# Designing a minibinder against an Alteromonadaceae flavodoxin

This site on flavodoxin, a small electron carrier from Alteromonadaceae, mixes exposed aromatic and aliphatic side chains with acidic groups and loop backbone. A binder has to cover the greasy patches while giving partners to any polar atoms it takes out of water.

Target sequence: MTALTILAGSVYGNAQHAAETVAESLSAQGIECQVCSDPQVSDVTNAGALLVITSTTGQGDVPPNLEFVFSDLKDQFPLLDRKPFAVCALGDSSYGDTYCAAGRQWFELLSELQGKAVAEMLEVDAIECFEPEKPVLAFVESIKDELVV

Starting binder, 88 residues: MSLYEFNKALTKIMVSIAEKAKKDMSKETRRQLVGLRHLGEETYDFFKNYSEEDVLNLFYNIVKDDLSDENFEEVAEEILEVIKEVRQ

A model of the two together, with the target as the first chain:
Amino acid sequence: MTALTILAGSVYGNAQHAAETVAESLSAQGIECQVCSDPQVSDVTNAGALLVITSTTGQGDVPPNLEFVFSDLKDQFPLLDRKPFAVCALGDSSYGDTYCAAGRQWFELLSELQGKAVAEMLEVDAIECFEPEKPVLAFVESIKDELVV
Amino acid sequence: MSLYEFNKALTKIMVSIAEKAKKDMSKETRRQLVGLRHLGEETYDFFKNYSEEDVLNLFYNIVKDDLSDENFEEVAEEILEVIKEVRQ
Repeated sequence: MTALTILAGSVYGNAQHAAETVAESLSAQGIECQVCSDPQVSDVTNAGALLVITSTTGQGDVPPNLEFVFSDLKDQFPLLDRKPFAVCALGDSSYGDTYCAAGRQWFELLSELQGKAVAEMLEVDAIECFEPEKPVLAFVESIKDELVV
Repeated sequence: MSLYEFNKALTKIMVSIAEKAKKDMSKETRRQLVGLRHLGEETYDFFKNYSEEDVLNLFYNIVKDDLSDENFEEVAEEILEVIKEVRQ
């Protein structure tokens, strides 16, 4: 049903804003998008393609609003049968070891579930870019033909 | 004003600072501005509960080496508008 499902994980709303920006742009192009801020496993398995836009907590963890679906995916381990996916990590390079850690966890999980990564994970550093929706949108536009078939 | 709306307003202030400072804006100033935004509710409460002078001084001390006083005056007007909105 939905061509692209966008999972947005953030503490301060930056990932949600980027997800809404992408969804608005792709919908204007006739691509049906769903932004999920409280997703279920079925939102992942039923999607035609997946985009994860996520920040990282100060402890290096997945943001709270994606915590349950992340855990459920690990437990249920539904095979994605080459479902296209991409990940955008919203990070802060001043955090060192935890920089973009949630994004890496998502990329690894979806790969382990046999999803098809259509590109390397995008990293957007808050120190370099205050408005992450701009590079996220540009990234998605550059890969949309591989992401949404 | 919700915390989400405040974060967007704060981001607009940060963008305004970067546009006015251009090449003069240091990485340390960027780190401090991002840090204010990462504090979330604490920064929001500071805007809500402290004097306008305290809020403006916080920003001035962060940006004074990267912005002229004239450019800071323009940013100060933007900060004051956000303070007003937060206190609605």

All structures and outcomes here are model predictions, and experiments could show different effects.

At the start, the binder's first helix runs from the target's Tyr12, Gly13, Asn14, His17 and Glu20 to its Phe130 and Glu131. The second helix lies along the target loop spanning Ala126 to Phe130 and also reaches Tyr12. Every change below is made in the binder, on the running best.

## Design 1: positions 18 and 30

Changing alanine 18 to valine and arginine 30 to tryptophan sends predicted binding sharply downward.

Ala18, in the first helix, only grazes the target's Phe130. Arg30, in the second, rests on the target's Ile127 and Phe130 and hydrogen bonds to the Ile127 backbone. Tryptophan may be too rigid to do both jobs, but the variant has no reliable pose and either change could be responsible. The starting design remains the running best.

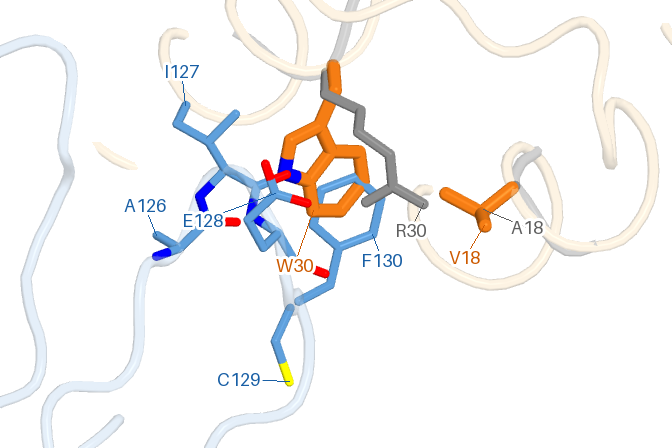
Arginine 30 to tryptophan and alanine 18 to valine, overlaid on the earlier pose beside target Ala126 to Phe130, with old side chains gray, new ones orange and target residues blue. These views use one predicted model apiece and draw its polar contacts as dashes; a bond that most other predictions lack is treated as absent in the text.

## Design 2: positions 7 and 33

Once asparagine 7 becomes arginine and leucine 33 becomes phenylalanine, the predicted interaction weakens greatly.

The binder's Asn7 hydrogen bonds to the target's Asn14 and Tyr12 backbone, while its Leu33 just brushes Phe130. A long arginine may overshoot the partners of a short amide, and phenylalanine may crowd its neighbors. No dependable pose emerges to test either idea, and both changes are dropped.

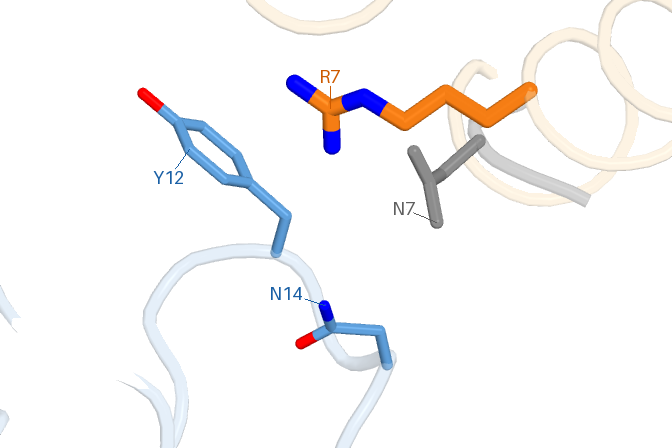
Asparagine 7 to arginine, with target Tyr12 and Asn14.

## Design 3: position 33

The leucine 33 to aspartate variant is predicted to bind far less well than the running best.

Its pose is uncertain, and leucine's marginal contact with the target's Phe130 hardly explains so large a loss. Leu33 may support the binder's own helix packing, or a carboxylate may be costly beside this hydrophobic patch. Leucine stays.

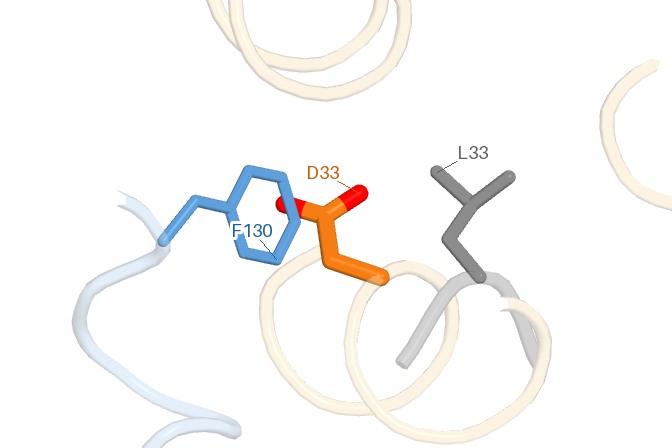
Leucine 33 to aspartate, overlaid on the earlier pose near target Phe130.

## Design 4: positions 11, 30 and 34

With threonine 11 to serine, arginine 30 to tyrosine and valine 34 to threonine, we'd expect binding to be much weaker than the running best's.

All three original residues touch the target's Phe130, and Val34 also covers Ala126 and Ile127. Serine removes a methyl group, threonine puts a hydroxyl into a nonpolar contact, and tyrosine is unlikely to reproduce arginine's backbone bond. Without a trustworthy pose these effects cannot be separated. None of the changes is kept.

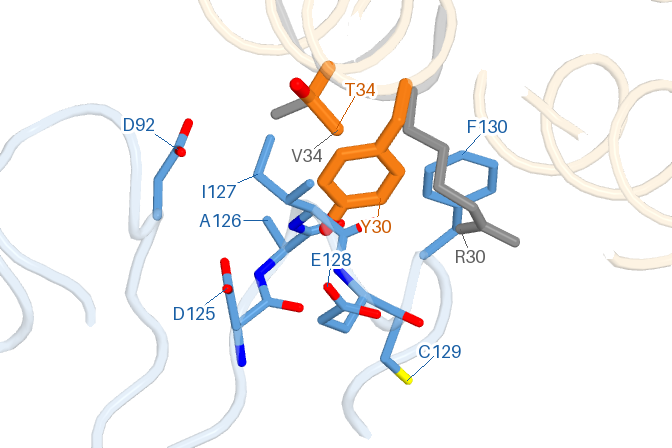
Valine 34 to threonine and arginine 30 to tyrosine, overlaid on the earlier pose with target Asp92 and Asp125 to Phe130.

## Design 5: position 37

For arginine 37 to leucine, the predicted direction of binding is downward.

From the second helix, Arg37 hydrogen bonds to the backbone of the target's Phe130. Leucine's side chain has no donor to offer, which plausibly accounts for the loss, although the variant cannot be placed with confidence. Arginine is retained.

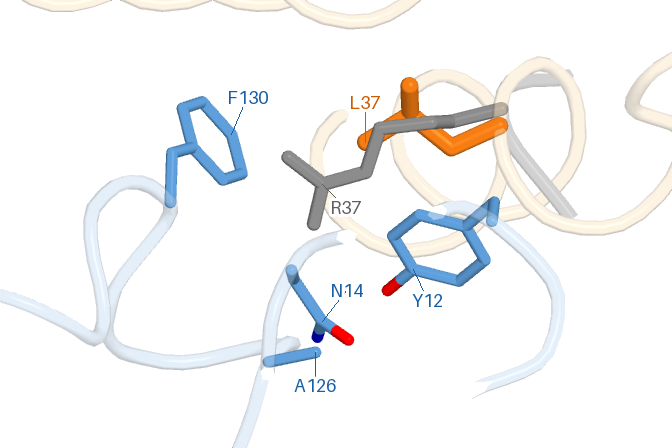
Arginine 37 to leucine, with target Tyr12, Asn14, Ala126 and Phe130.

## Design 6: positions 15, 30 and 38

Once valine 15 to lysine, arginine 30 to methionine and histidine 38 to alanine are introduced, the modelled interaction weakens substantially.

Val15 sits against the target's Phe130 and Glu131, and His38 forms a backbone hydrogen bond with its Tyr12. Lysine brings charge to a packing position, alanine removes a ring, and methionine keeps much of arginine's length without its donors. The pose is unresolved and no single cause stands out. The running best is unchanged.

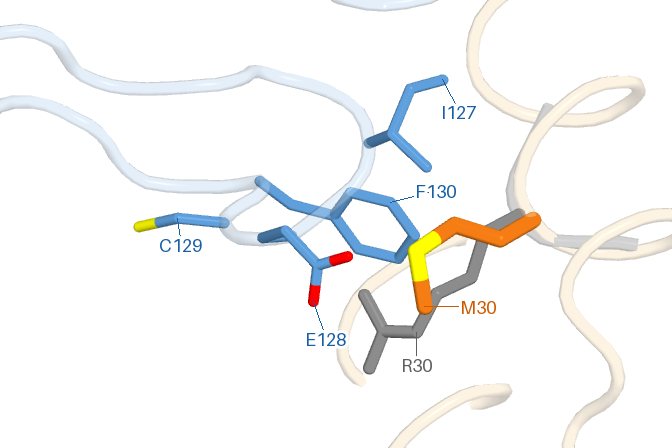
Arginine 30 to methionine, overlaid on the earlier pose beside target Ile127 to Phe130.

## Design 7: positions 27 and 31

With lysine 27 to tyrosine and arginine 31 to leucine, predicted binding roughly parallels the running best's.

Position 27 trades a salt bridge with the target's Glu128 for packing on Ile127. Position 31 gives up its own packing on Ile127 and now only skims that residue and Ser94. The gains and losses may cancel, or these second-helix contacts may matter little. Neither change is carried forward.

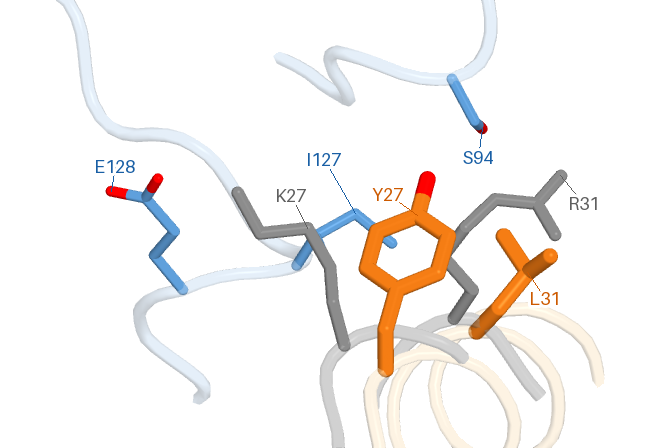
Lysine 27 to tyrosine and arginine 31 to leucine, with target Ser94, Ile127 and Glu128.

## Design 8: position 37

For the arginine 37 to lysine variant, we'd expect weaker binding than the running best's.

Lysine preserves the positive charge, yet no convincing pose results. Taken with the leucine variant, this suggests that bonding to the target's Phe130 backbone depends on the reach and flat array of donors in arginine's guanidinium group. Arg37 stays.

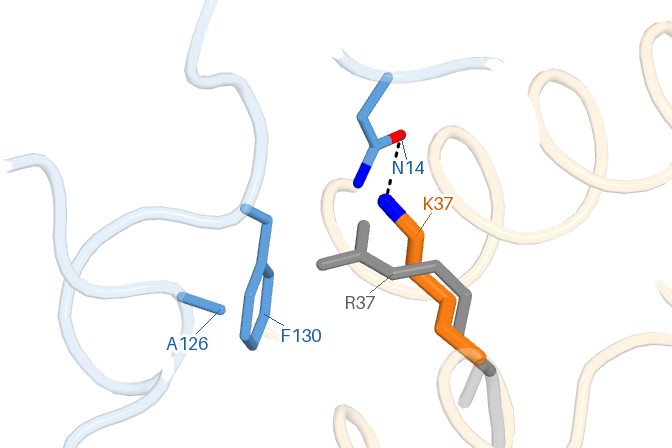
Arginine 37 to lysine, with target Asn14, Ala126 and Phe130.

## Design 9: positions 3 and 8

Changing leucine 3 to methionine and lysine 8 to methionine moves predicted binding sharply upward.

Neither original residue has a steady contact with the target. Now Met3 lies against the target's Tyr12 and Met8 against its His17. Flexible, nonpolar methionine suits ring faces, and this added coverage along the first helix apparently outweighs losing the hydrogen bonds from binder Tyr4 to Glu20 and from binder Asn7 to the Tyr12 backbone. The pair shares the credit, and this design becomes the running best.

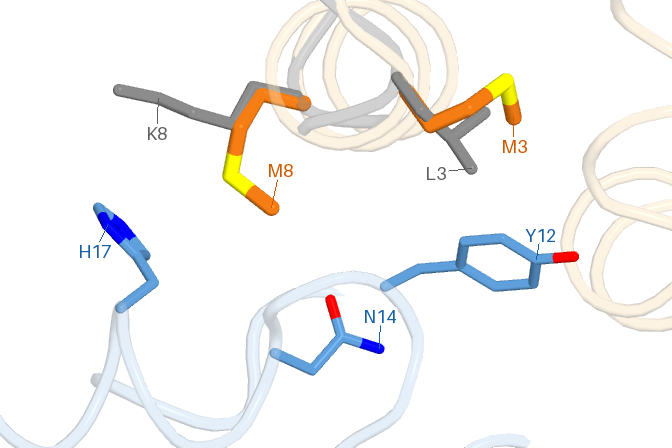
Lysine 8 to methionine and leucine 3 to methionine, with target Tyr12, Asn14 and His17.

## Design 10: position 7

Once asparagine 7 to histidine is introduced, the predicted interaction weakens.

Histidine keeps the packing on the target's Tyr12 and the hydrogen bond to Asn14, and adds packing on Gly13 and Asn14. Elsewhere, the binder's Arg30 gains a bond to the Ile127 backbone while its Thr11 leaves Phe130. The larger ring may displace the helix, but the contacts do not clearly explain the result. Asparagine is kept.

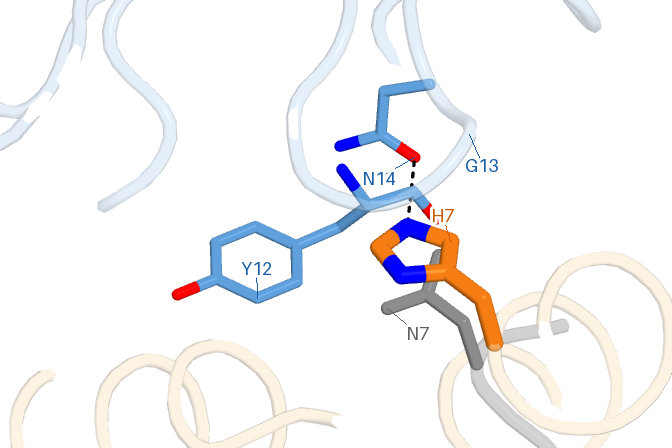
Asparagine 7 to histidine, with target Tyr12, Gly13 and Asn14.

## Design 11: positions 3 and 37

The variant with methionine 3 to phenylalanine and arginine 37 to glutamine falls far short of the running best in predicted binding.

Phe3 still meets the target's Tyr12. Gln37 also lies against Tyr12, and arginine's bond to the Phe130 backbone is gone. The binder's Asn7 and His38 gain contacts with Tyr12, and His38 bonds to Asp92, but its Tyr4 loses His17 and Asn7 loses Asn14. The result fits the earlier sensitivity at position 37, though phenylalanine may contribute. Both changes are discarded.

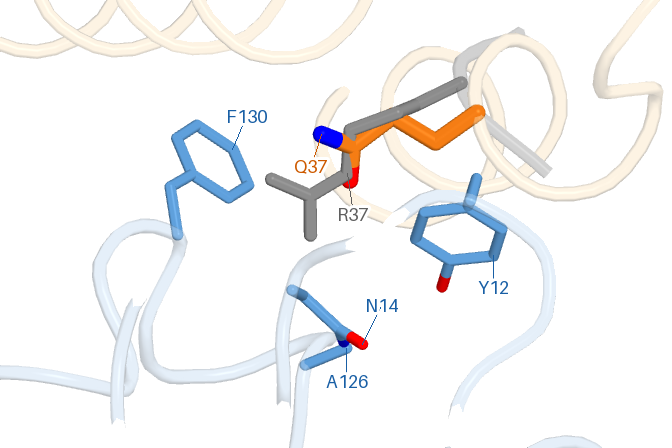
Arginine 37 to glutamine, with target Tyr12, Asn14, Ala126 and Phe130.

## Design 12: position 41

For glutamate 41 to aspartate, we'd expect binding to be stronger than the running best's.

Glu41, in the third helix, makes only glancing contact with the target's Tyr12. Aspartate packs against it and forms hydrogen bonds, including one through backbone. The charge is unchanged, so the shorter side chain probably positions the carboxylate better. Although the binder's Lys27 loses its packing on Ile127, this design is the new running best.

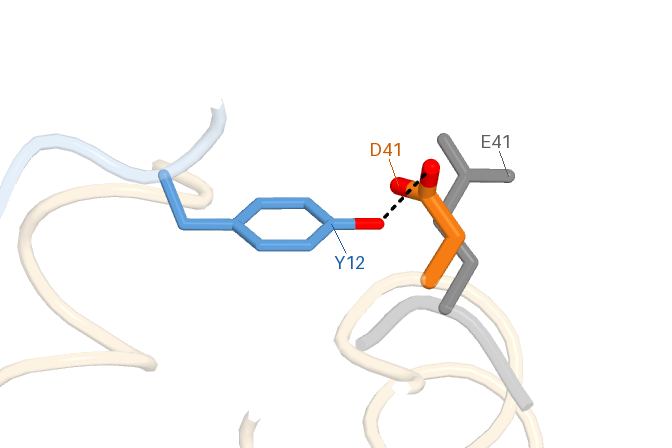
Glutamate 41 to aspartate, with target Tyr12.

## Design 13: position 18

For alanine 18 to phenylalanine, the predicted direction of binding is steeply downward.

Alanine scarcely reaches the target's Phe130, which might suggest room to fill. The variant has no credible pose, however, and a rigid aromatic ring may exceed the space available. The change is dropped.

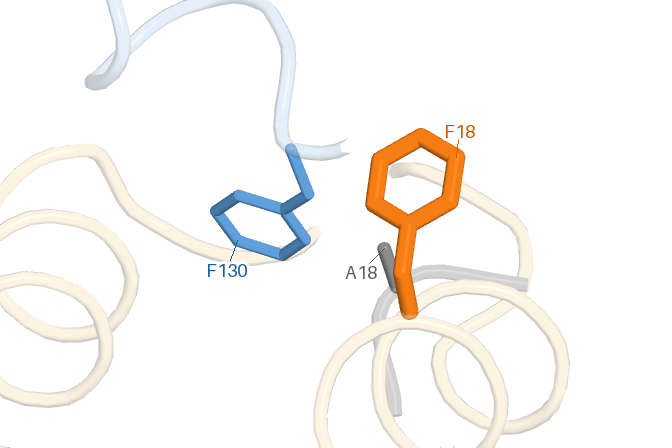
Alanine 18 to phenylalanine, with target Phe130.

## Design 14: positions 8 and 38

Once methionine 8 reverts to lysine and histidine 38 becomes aspartate, the computed interaction weakens.

Lys8 makes little of the contact that methionine has with the target's His17. In the running best, His38 packs against and hydrogen bonds to the target's Tyr95, whereas Asp38 loses both interactions and sits near the like charge of Asp92. Hydrogen bonds from binder Asn7 to Asn14 and from binder Asp41 to Tyr12 also disappear. Either change could be costly, and neither is adopted here.

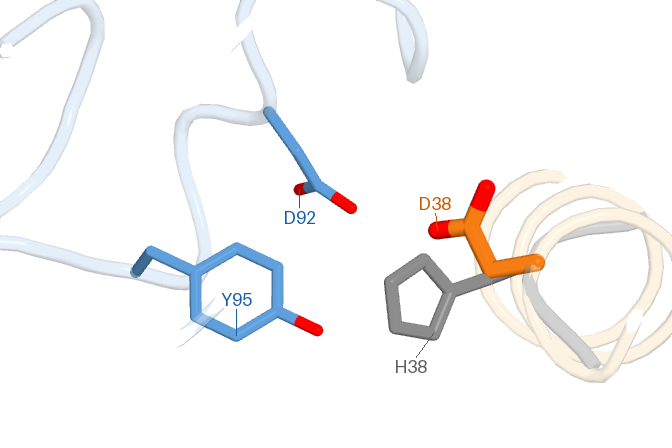
Histidine 38 to aspartate, with target Asp92 and Tyr95.

## Design 15: positions 18, 25 and 38

The variant combining alanine 18 to leucine, methionine 25 to leucine and histidine 38 to aspartate is predicted to outperform the running best.

Leu18 now packs against the target's Phe130, and Leu25, in the loop after the first helix, maintains methionine's contact with that ring. Asp38 again gives up Tyr95 and approaches Asp92. The binder's Asp41 stops packing on Tyr12 but keeps its hydrogen bonds.

Closer enclosure of Phe130 is a plausible source of the gain, with leucine fitting where the bulkier phenylalanine apparently does not. No change is isolated, however, and Asp38 may simply be tolerated. All three pass into the new running best.

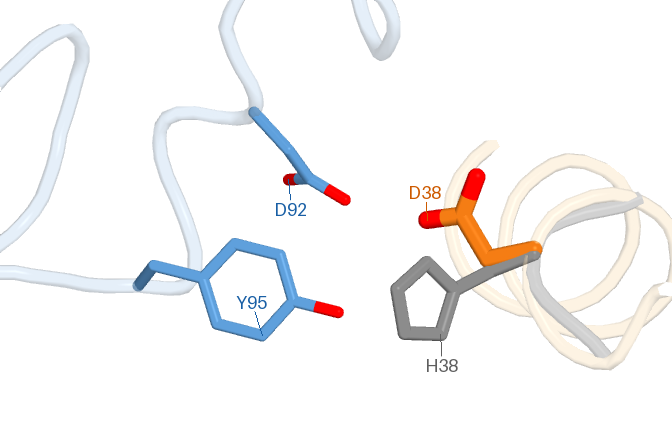
Histidine 38 to aspartate, with target Asp92 and Tyr95.

## Design 16: positions 4, 27 and 34

With tyrosine 4 to phenylalanine, lysine 27 to valine and valine 34 to threonine, we'd expect far weaker binding than the running best's.

Phe4 still covers the target's Gly13 and His17 but lacks the hydroxyl that bonds to His17. Position 27 remains marginal to Ile127, while Thr34 keeps Ala126 and Phe130 and loses Ile127. The binder's Arg31 picks up Ser94, but its Leu25 leaves Phe130, and hydrogen bonds from Asn7 to Asn14 and Asp41 to Tyr12 are lost. Positions 4 and 34 are the likelier causes, though neither is tested alone. The running best stands.

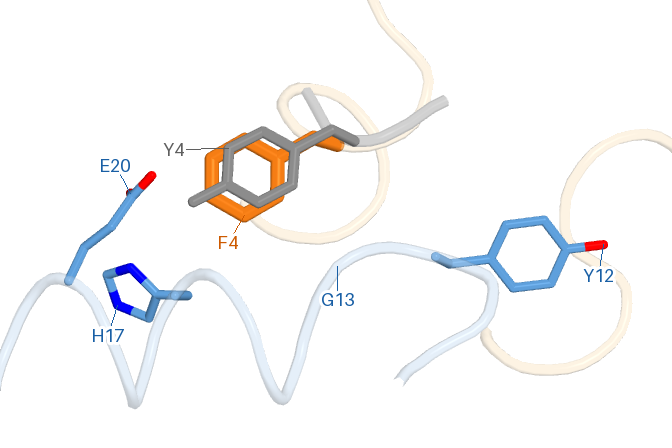
Tyrosine 4 to phenylalanine, with target Tyr12, Gly13, His17 and Glu20.

## Design 17: position 30

Changing arginine 30 to isoleucine sends predicted binding sharply downward.

Isoleucine preserves the packing on the target's Ile127 and Phe130 but cannot replace the hydrogen bond to the Ile127 backbone. The binder's Leu25 also loses Phe130, while its Val15 gains that ring and Asp41 regains packing on Tyr12. This isolated change suggests that nonpolar contact alone is insufficient here, in keeping with the earlier replacements of Arg30. Arginine remains.

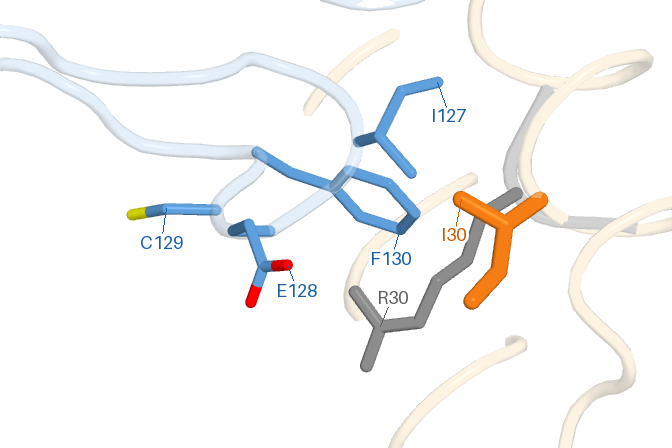
Arginine 30 to isoleucine, with target Ile127 to Phe130.

## The final design

Design 15 is the overall best, with a confidently modelled interface and much stronger predicted binding than the start. It carries Met3, Met8, Leu18, Leu25, Asp38 and Asp41.

Final sequence: MSMYEFNMALTKIMVSILEKAKKDLSKETRRQLVGLRDLGDETYDFFKNYSEEDVLNLFYNIVKDDLSDENFEEVAEEILEVIKEVRQ

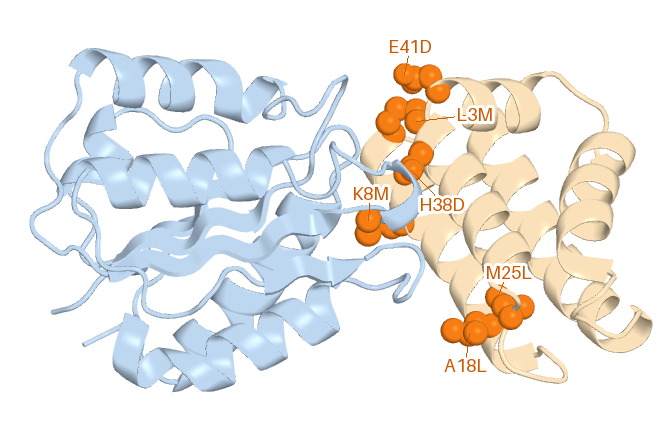
The whole final complex, with the target pale blue, the binder pale orange and the side chains that differ from the start as orange spheres.

## What this target wants from a binder

The predictions favor a fitted nonpolar pocket around the target's Phe130, built from binder Met14, Leu18, Leu25 and Val34, with Val34 also covering Ala126 and Ile127. They favor arginine at binder positions 30 and 37, which bond to the backbone of the same loop. Every design that replaces either arginine is predicted to bind less well, even with lysine at 37.

At the other end of the site, the predictions favor methionines at binder positions 3 and 8 against the target's Tyr12 and His17. Around them, the preferred polar groups are Tyr4 bonding to His17, compact Asn7 to Asn14, and short Asp41 to Tyr12.

The changes to avoid, on these predictions, include phenylalanine at binder position 18, aspartate at 33 and histidine at 7. Threonine at 34 is also suspect, though it appears only alongside other changes. Positions 27 and 31 look more permissive, and the value of Asp38, so close to the target's Asp92, remains unsettled.